# Recognition of a Sel1 repeat protein by a helical minibinder

A surface that mixes hydrocarbon with amides and charges poses a double problem: a binder must cover the nonpolar patches while compensating the polar groups it strips of water. The site considered here, on a Sel1 repeat family protein from Gammaproteobacteria, is such a surface. The binder has 72 residues and presents two helices and a short tail.

Target sequence: MSAADEMTLRSGVNAFESKQFATAMQLLSPLAEQGNAEAQYRVAIMHQNGLIGSADLQRAATMMQRAADQNHPLAQHGIGFMYMEGEGVRQDITQAIEWFEKAATQGLTGSLTTLGMIYQEGKGVPIDEAKAKAYYQQAGFEM

Starting binder sequence: MDEDEEEEKEEEEEQLLYIYKIIQMIFDALIEILTKRIAENGNDPVDKAKLRLVIKARYEFDQLFEIMRFPR

Computed backbone of the complex, before any changes:
Amino acid sequence: MSAADEMTLRSGVNAFESKQFATAMQLLSPLAEQGNAEAQYRVAIMHQNGLIGSADLQRAATMMQRAADQNHPLAQHGIGFMYMEGEGVRQDITQAIEWFEKAATQGLTGSLTTLGMIYQEGKGVPIDEAKAKAYYQQAGFEM
Amino acid sequence: MDEDEEEEKEEEEEQLLYIYKIIQMIFDALIEILTKRIAENGNDPVDKAKLRLVIKARYEFDQLFEIMRFPR
């Protein structure tokens, strides 16, 4: 919101994109705590992948969730994936489906194909071939 | 000045984006092949495992591209 916060965000994103992850975390972490969705997503990536040390999946899920709550589409897909696999959160396929559907409404084809797989495989839900086919067709597959 | 270096950096970034799109299309094509095989072959557990691995790899590739973007 402030000009100083905007400059800090830009510098933190530039540091992240330059693979200066320790600097990126120092710049982005306070903004993430203040609710900046882009900062939250990038902090989540750094924790999820251990870019500043060992991975911290619980913090990654916390930050991914906060960004997803603000309609960040990559974070919605990311938290969906974390719920599906039980990474940083207790596995919860119902939550995963809900987050993948939100990301899918924002055009993420990867979320549609993941939803298709969930119902085709019956991962935590009964197999539903018609639902799986519908999601795959929305992703552009010829089924 | 460094106009030539900046121009080369922009060209490299455009090539990286293009390569990223091609790789995404390859993942999507492979996913489509596997979904069709599963539909035709009655939920073969090996095909299901392949599909799960490819979808996970696609997700990890998207994260890798995000991390690799904007080299200096």

Nothing here has been assayed; the structures and all effects on binding are computed predictions. Each variant is made from, and compared with, the parent, meaning the best design so far.

## 1. I31F, K56E, Y59R

After I31F, K56E and Y59R, the binder is predicted to show a large loss in affinity. In the parent, I31 rests on target T113 and F141, and K56 on target F81. Binder Y59 covers target H77, G78 and F81 and hydrogen-bonds to Q48. The variant cannot be placed reliably. Exchanging a packed ring for a charge is plausibly costly, but no substitution is isolated, and none is kept.

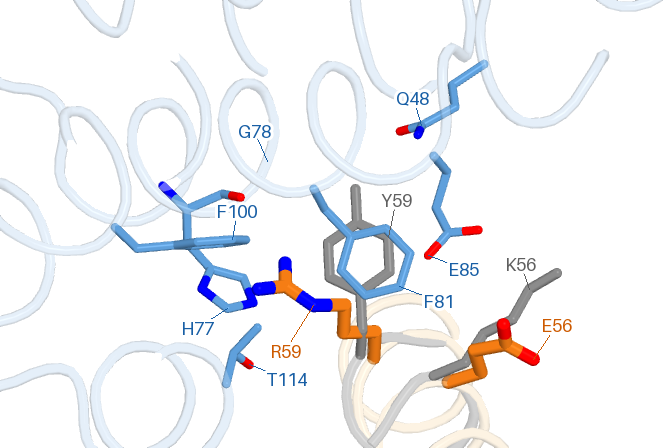
Y59R and K56E overlaid on the parent's pose near target Q48, H77 and F81, with old side chains gray, new ones orange and target residues blue. Throughout, dashed lines are the polar contacts of just the one model drawn; the text counts only contacts that most of the models share.

## 2. R52E, Y59A, Q63E

The modelled interaction of the R52E, Y59A, Q63E variant loses much of its strength. In the parent, R52 pairs with target E121, and Q63 hydrogen-bonds to target Q48 and N49. No dependable pose emerges, so charge repulsion at 52, a cavity at 59 and a partly buried carboxylate at 63 all remain possible causes. The parent stands.

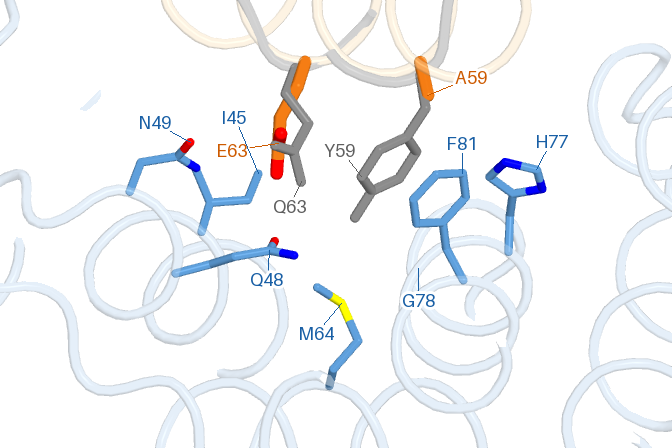
Y59A and Q63E overlaid on the parent's pose, with target Q48, N49, H77 and F81.

## 3. E66K, F70L

Predicted affinity after E66K and F70L is sharply reduced. The parent's E66 forms a salt bridge with target R42, and its F70 lies against target E17. Lysine would bring like charges together, while leucine offers less flat surface, but the variant's geometry is too uncertain to confirm either explanation. Both are dropped.

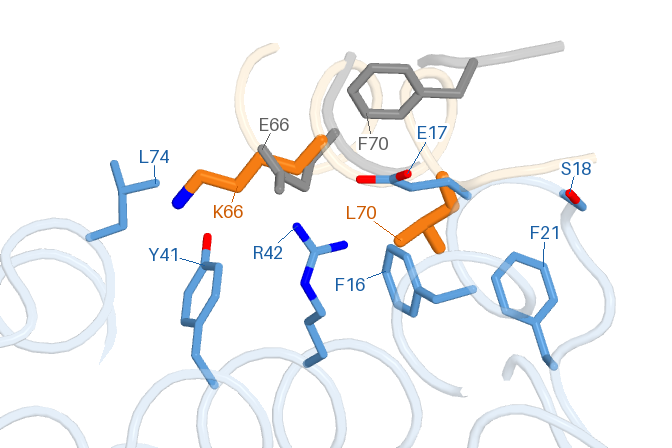
E66K and F70L superimposed on the parent's pose, with target F16, E17 and R42.

## 4. I67L, F70N

With I67L and F70N, the binder is expected to lose a great deal of affinity. Binder I67 ordinarily meets a nonpolar patch formed by target I45 and L51. Leucine alters the branching there, and asparagine removes the ring beside target E17. Without a credible pose the effects cannot be separated, and the parent is retained.

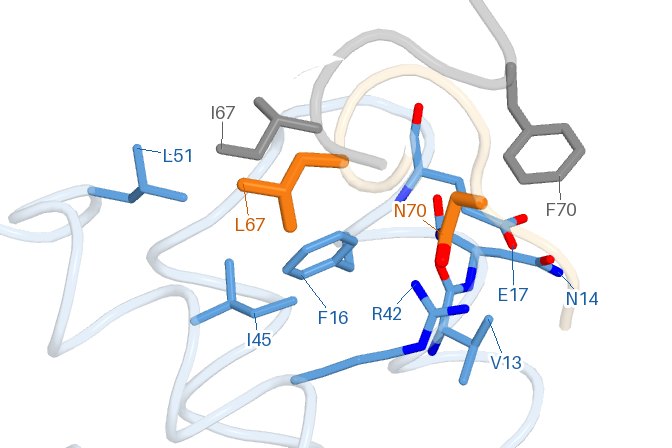
I67L and F70N laid onto the parent's pose, with target E17, I45 and L51.

## 5. T35I, E40A

The computed interaction of the T35I, E40A variant gains strength over the parent. Like threonine, I35 touches target Y136 and makes a backbone hydrogen bond to Q120, but it also reaches target F141 and M143. Replacing a hydroxyl with hydrocarbon appears to suit this aromatic and sulfur-containing patch. Binder position 40 has no lasting contact in either form, although an indirect contribution is possible. Nearby, binder E32 loses its hydrogen bond to the backbone of target E142. This variant becomes the parent.

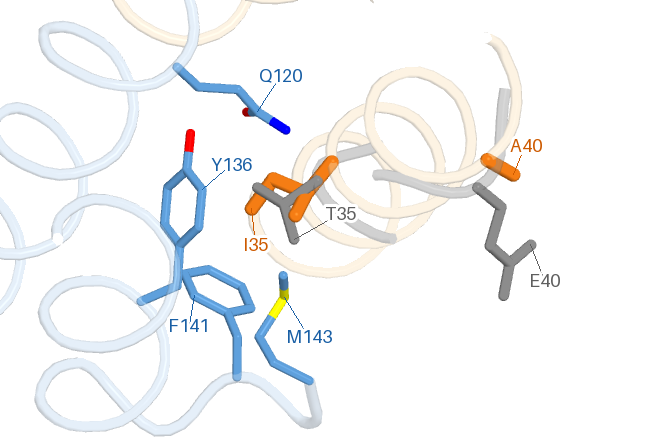
T35I and E40A, with target Q120, Y136, F141 and M143.

## 6. R52Q, M68G, R69K

Predicted affinity after R52Q, M68G and R69K is essentially unchanged. Binder R52 forms salt bridges with target E85 and E121, but also sits near the positive K123. In a shifted pose, Q52 hydrogen-bonds to target E121 and leans on M117, while binder positions 68 and 69 give up only glancing contacts. Relief of repulsion and new packing may offset the lost ion pairs. The parent is kept.

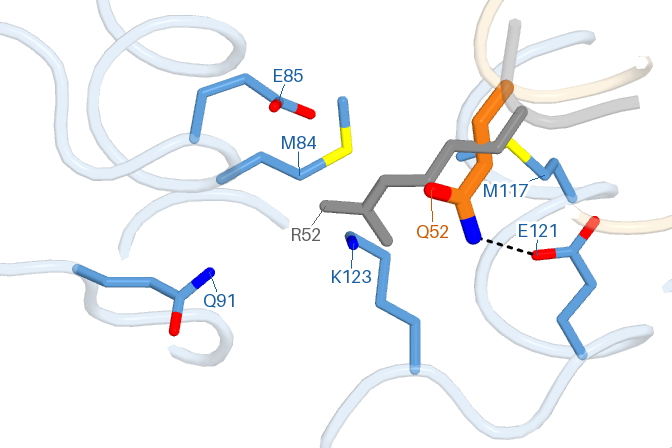
R52Q among target E85, M117, E121 and K123.

## 7. E32Q

After E32Q alone, the binder is predicted to show a large gain in affinity. The parent's E32 lies on target F141, with its charge close to that of target E142. Glutamine keeps the F141 contact, settles against E142 and hydrogen-bonds to its backbone. Binder K36 now forms a salt bridge with E142, and binder K48 bonds to the backbone of target Q120. The likely reason is that an amide preserves the shape of glutamate while removing repulsion and supplying a hydrogen-bond donor. E32Q is carried forward.

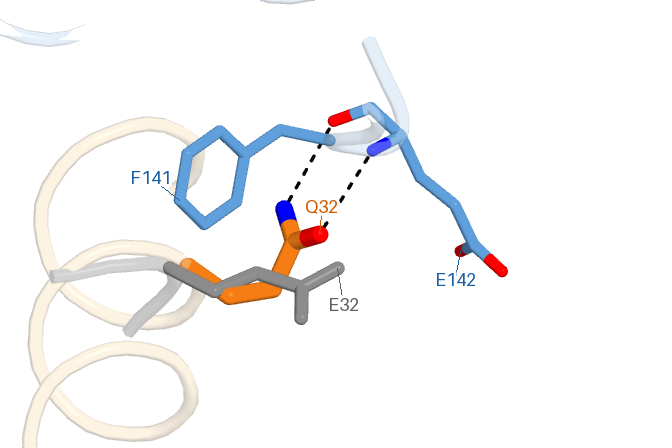
E32Q beside target F141 and E142.

## 8. Y59M

The modelled interaction of the Y59M variant is far weaker than the parent's. Tyrosine spans target H77, G78 and F81; methionine retains H77 but otherwise turns to target L108 and G110. The pose shifts, and binder R52 loses its salt bridge with target E85. Hydrophobicity alone seems insufficient: a broad ring probably covers the space over a glycine better than a flexible chain does. Tyrosine stays.

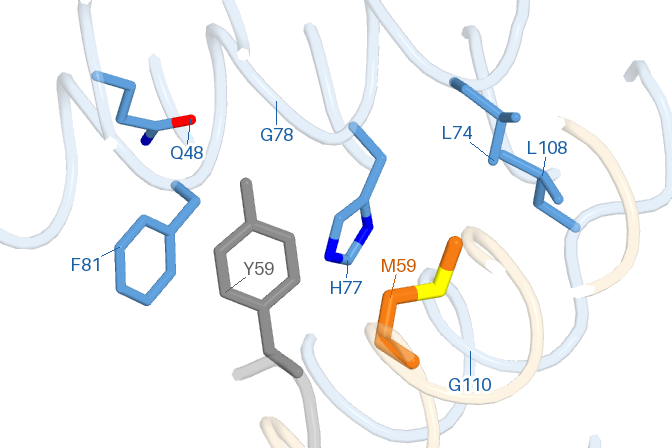
Y59M, with target H77, G78, F81, L108 and G110.

## 9. I31Y, I38L, Q63M

Computed affinity after I31Y, I38L and Q63M is reduced. Binder positions 31 and 38 keep their partners, target T113 and F141 for the former and Q120 for the latter. Binder Q63, however, contacts target I45 and hydrogen-bonds to Q48 and N49, whereas M63 merely brushes them. Loss of this amide pairing is the most evident explanation, though it is not isolated. The variant is set aside.

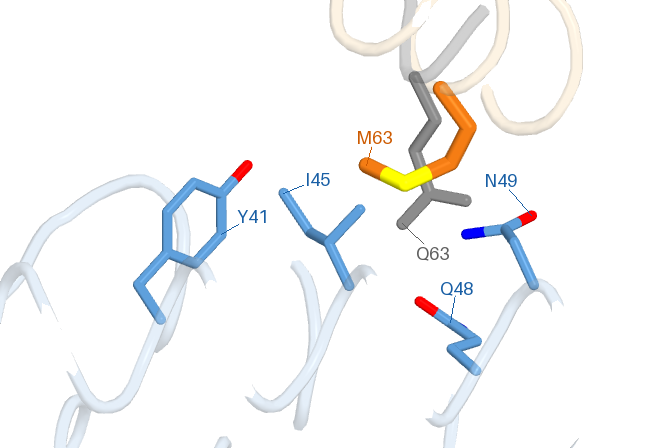
Q63M, with target Y41, I45, Q48 and N49.

## 10. I38L, R52M, E66K

Following I38L, R52M and E66K, a large loss in affinity is expected, and the binder has no well-defined placement. Methionine cannot reproduce the salt bridges from binder R52 to target E85 and E121, nor offer glutamine's polar substitute. Binder E66 only grazes target F16 in this parent, yet lysine there again accompanies a steep decline. The part played by L38, at the position facing target Q120, is unknown. None is adopted.

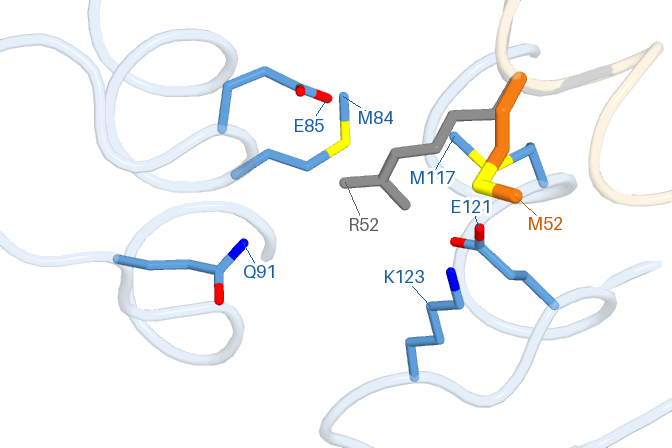
R52M overlaid on the parent's pose, with target E85, M117 and E121.

## 11. K21Q, R58K, R69K

The predicted interaction of the K21Q, R58K, R69K variant keeps roughly the parent's strength. Binder K21 has no persistent partner, R58 skims target G110 and T113, and R69 skims target E17 and K19. None of the replacements holds a contact, and binder P71 leaves target E17. These peripheral contacts appear to contribute little, and the parent remains.

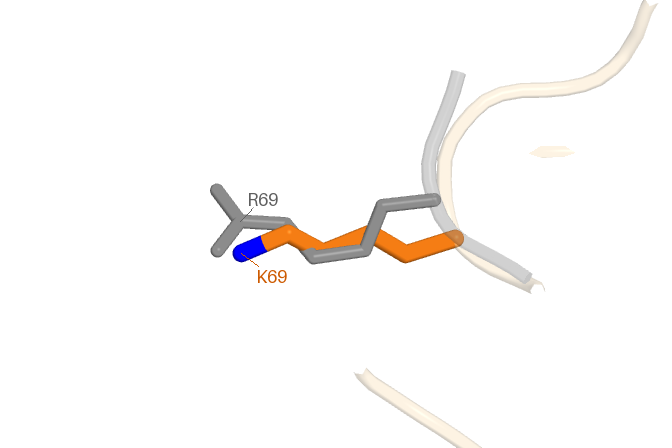
R69K, with no target residue near enough to be drawn.

## 12. K36D, L51A, F70H

Modelled affinity after K36D, L51A and F70H is greatly reduced. In the parent, K36 pairs with target E142, binder L51 covers target M117, and F70 lightly touches target E17. The variant yields no trustworthy structure. Aspartate could restore acid-to-acid repulsion near E142, and alanine could leave the methionine uncovered. All three are discarded.

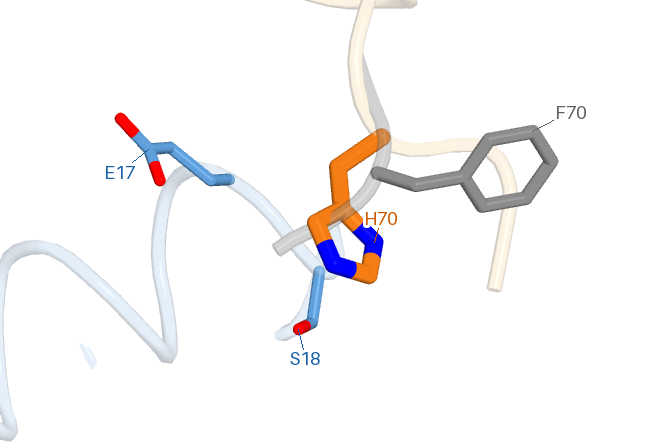
F70H near target E17 and S18.

## 13. Y59E, R69Q

After Y59E and R69Q, the binder is predicted to show a large loss in affinity. Binder E59 hydrogen-bonds to target H77 and still touches F81, but no longer covers G78. Binder Q69 settles on target E17, while contacts from binder I67 to target I45 and from binder M68 to target K19 disappear. As with Y59M, the missing ring is the probable cause, perhaps compounded by the cost of dehydrating a carboxylate. The parent is unchanged.

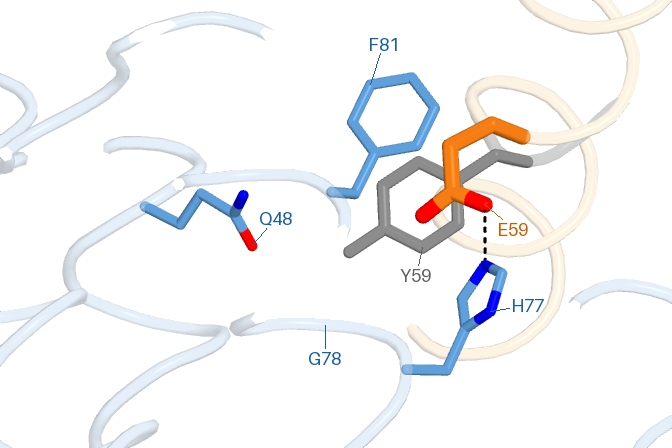
Y59E, with target Q48, H77, G78 and F81.

## 14. R52K, E66W, F70W

The computed interaction of the R52K, E66W, F70W variant weakens greatly. Binder K52 retains target M117 and E121, but loses E85 and lies near the like charge of K123. Neither tryptophan finds a stable partner in place of the parent's faint contacts, and binder Q63 loses its hydrogen bond to target N49. Because the R52Q variant tolerates losing E85, that loss alone is an unlikely explanation. Nothing is carried forward.

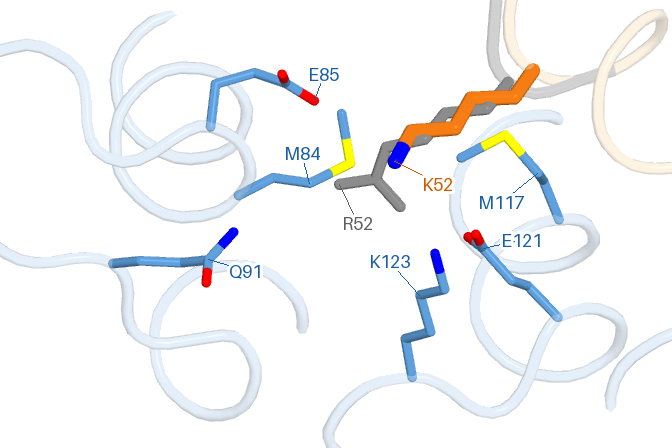
R52K among target E85, M117, E121 and K123.

## 15. I55L, R72A

Expected affinity after I55L and R72A is about the same. Binder L55 maintains isoleucine's contacts with target T113 and M117 but not F81, suggesting some freedom in aliphatic shape here. Binder position 72 has no regular partner before or after. The parent is retained.

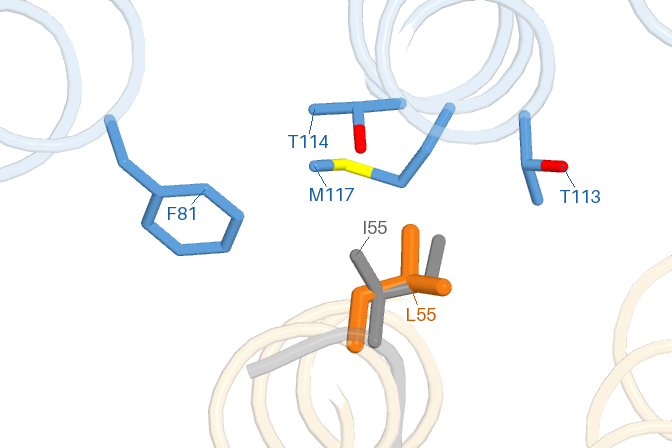
I55L, with target F81, T113, T114 and M117.

## 16. D28N, I38V, E66I

With D28N, I38V and E66I, the binder is predicted to gain affinity. Binder N28 and V38 keep their predecessors' contacts with target F141 and Q120, respectively. Binder I66 grazes target Y41 and L74 in addition to F16. Elsewhere, binder A39 reaches target M143, while I31 leaves target T113. Removing acidic groups near nonpolar surface may help, as may a smaller residue at 38, but the credit cannot be divided. All three enter the new parent.

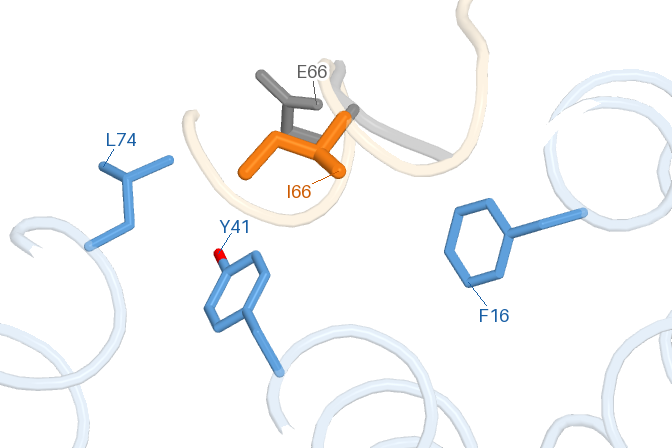
E66I near target F16, Y41 and L74.

## 17. A49D, R69K

The modelled interaction of the A49D, R69K variant holds approximately the parent's strength. Binder D49 forms a salt bridge with target K123, where alanine has no partner. Binder K69 pairs with target E17, replacing the backbone hydrogen bond from R69 to target K19. The new ion pairs may only repay the cost of displacing water and losing that bond. Neither substitution is kept.

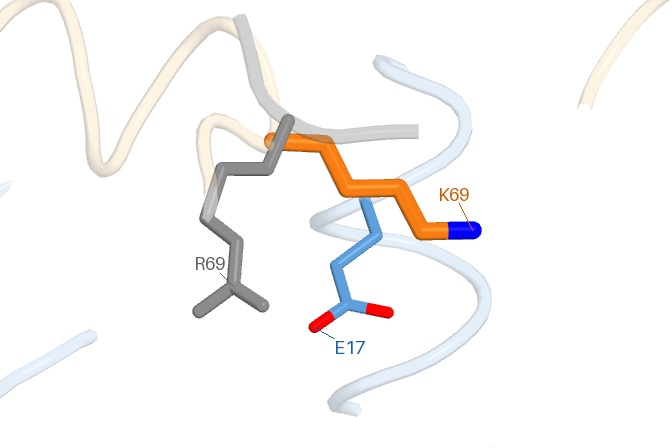
R69K beside target E17.

## 18. I31P, R52Y, I67L

Predicted affinity after I31P, R52Y and I67L is sharply reduced, and no reliable pose is found. Proline may disrupt the binder helix where I31 meets target F141, and tyrosine cannot form arginine's salt bridges with target E85 and E121. Leucine reshapes a side chain that contacts target I45, N49 and L51, and accompanies a large loss as it does in variant 4. The parent stands.

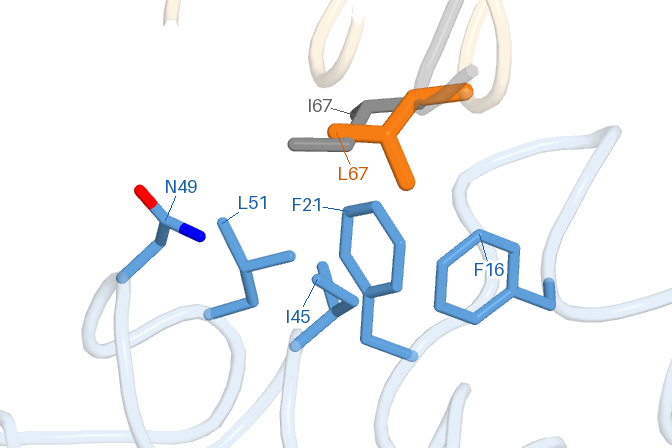
I67L laid onto the parent's pose, with target I45, N49 and L51.

## The resulting design

The best design is variant 16, which carries D28N, E32Q, T35I, I38V, E40A and E66I. It is predicted to bind far better than the starting design, and its interface is modelled with confidence.

Final binder sequence: MDEDEEEEKEEEEEQLLYIYKIIQMIFNALIQILIKRVAANGNDPVDKAKLRLVIKARYEFDQLFIIMRFPR

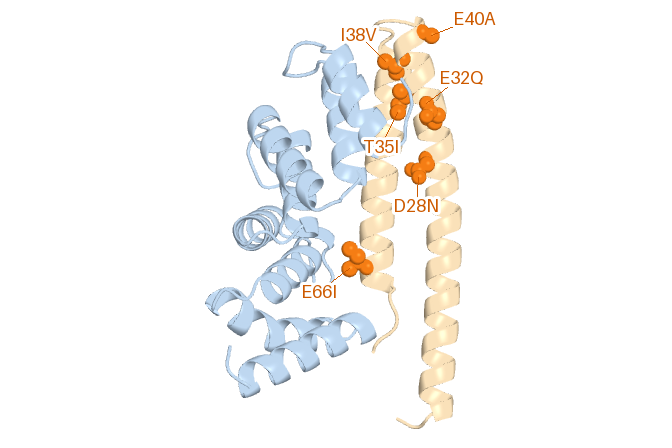
The whole final complex, with the target pale blue, the binder pale orange and side chains that differ from the start as orange spheres.

## What this target asks of a binder

On the binder's first helix, the predictions favor a neutral amide at 32 beside target E142, the only gain traced to a single substitution. They also favor isoleucine at 35 against target Y136, F141 and M143, with I31 alongside on F141.

On the second helix, they favor tyrosine at 59 over target H77, G78 and F81, and, less certainly, glutamine at 63 against target Q48 and N49. Aliphatic residues at binder positions 51 and 55 cover target M117, and isoleucine at 67 covers target I45 and L51. Binder position 52 accommodates arginine or glutamine as a partner for target E121. Positions 21, 58, 69 and 72 tolerate some change, and extra salt bridges bring no evident advantage.

The predictions argue most directly against an acid at 32 and against replacing the ring at 59. Lysine at 66, leucine at 67, replacement of F70 and proline within the first helix also warrant caution, although each appears only in company with other substitutions.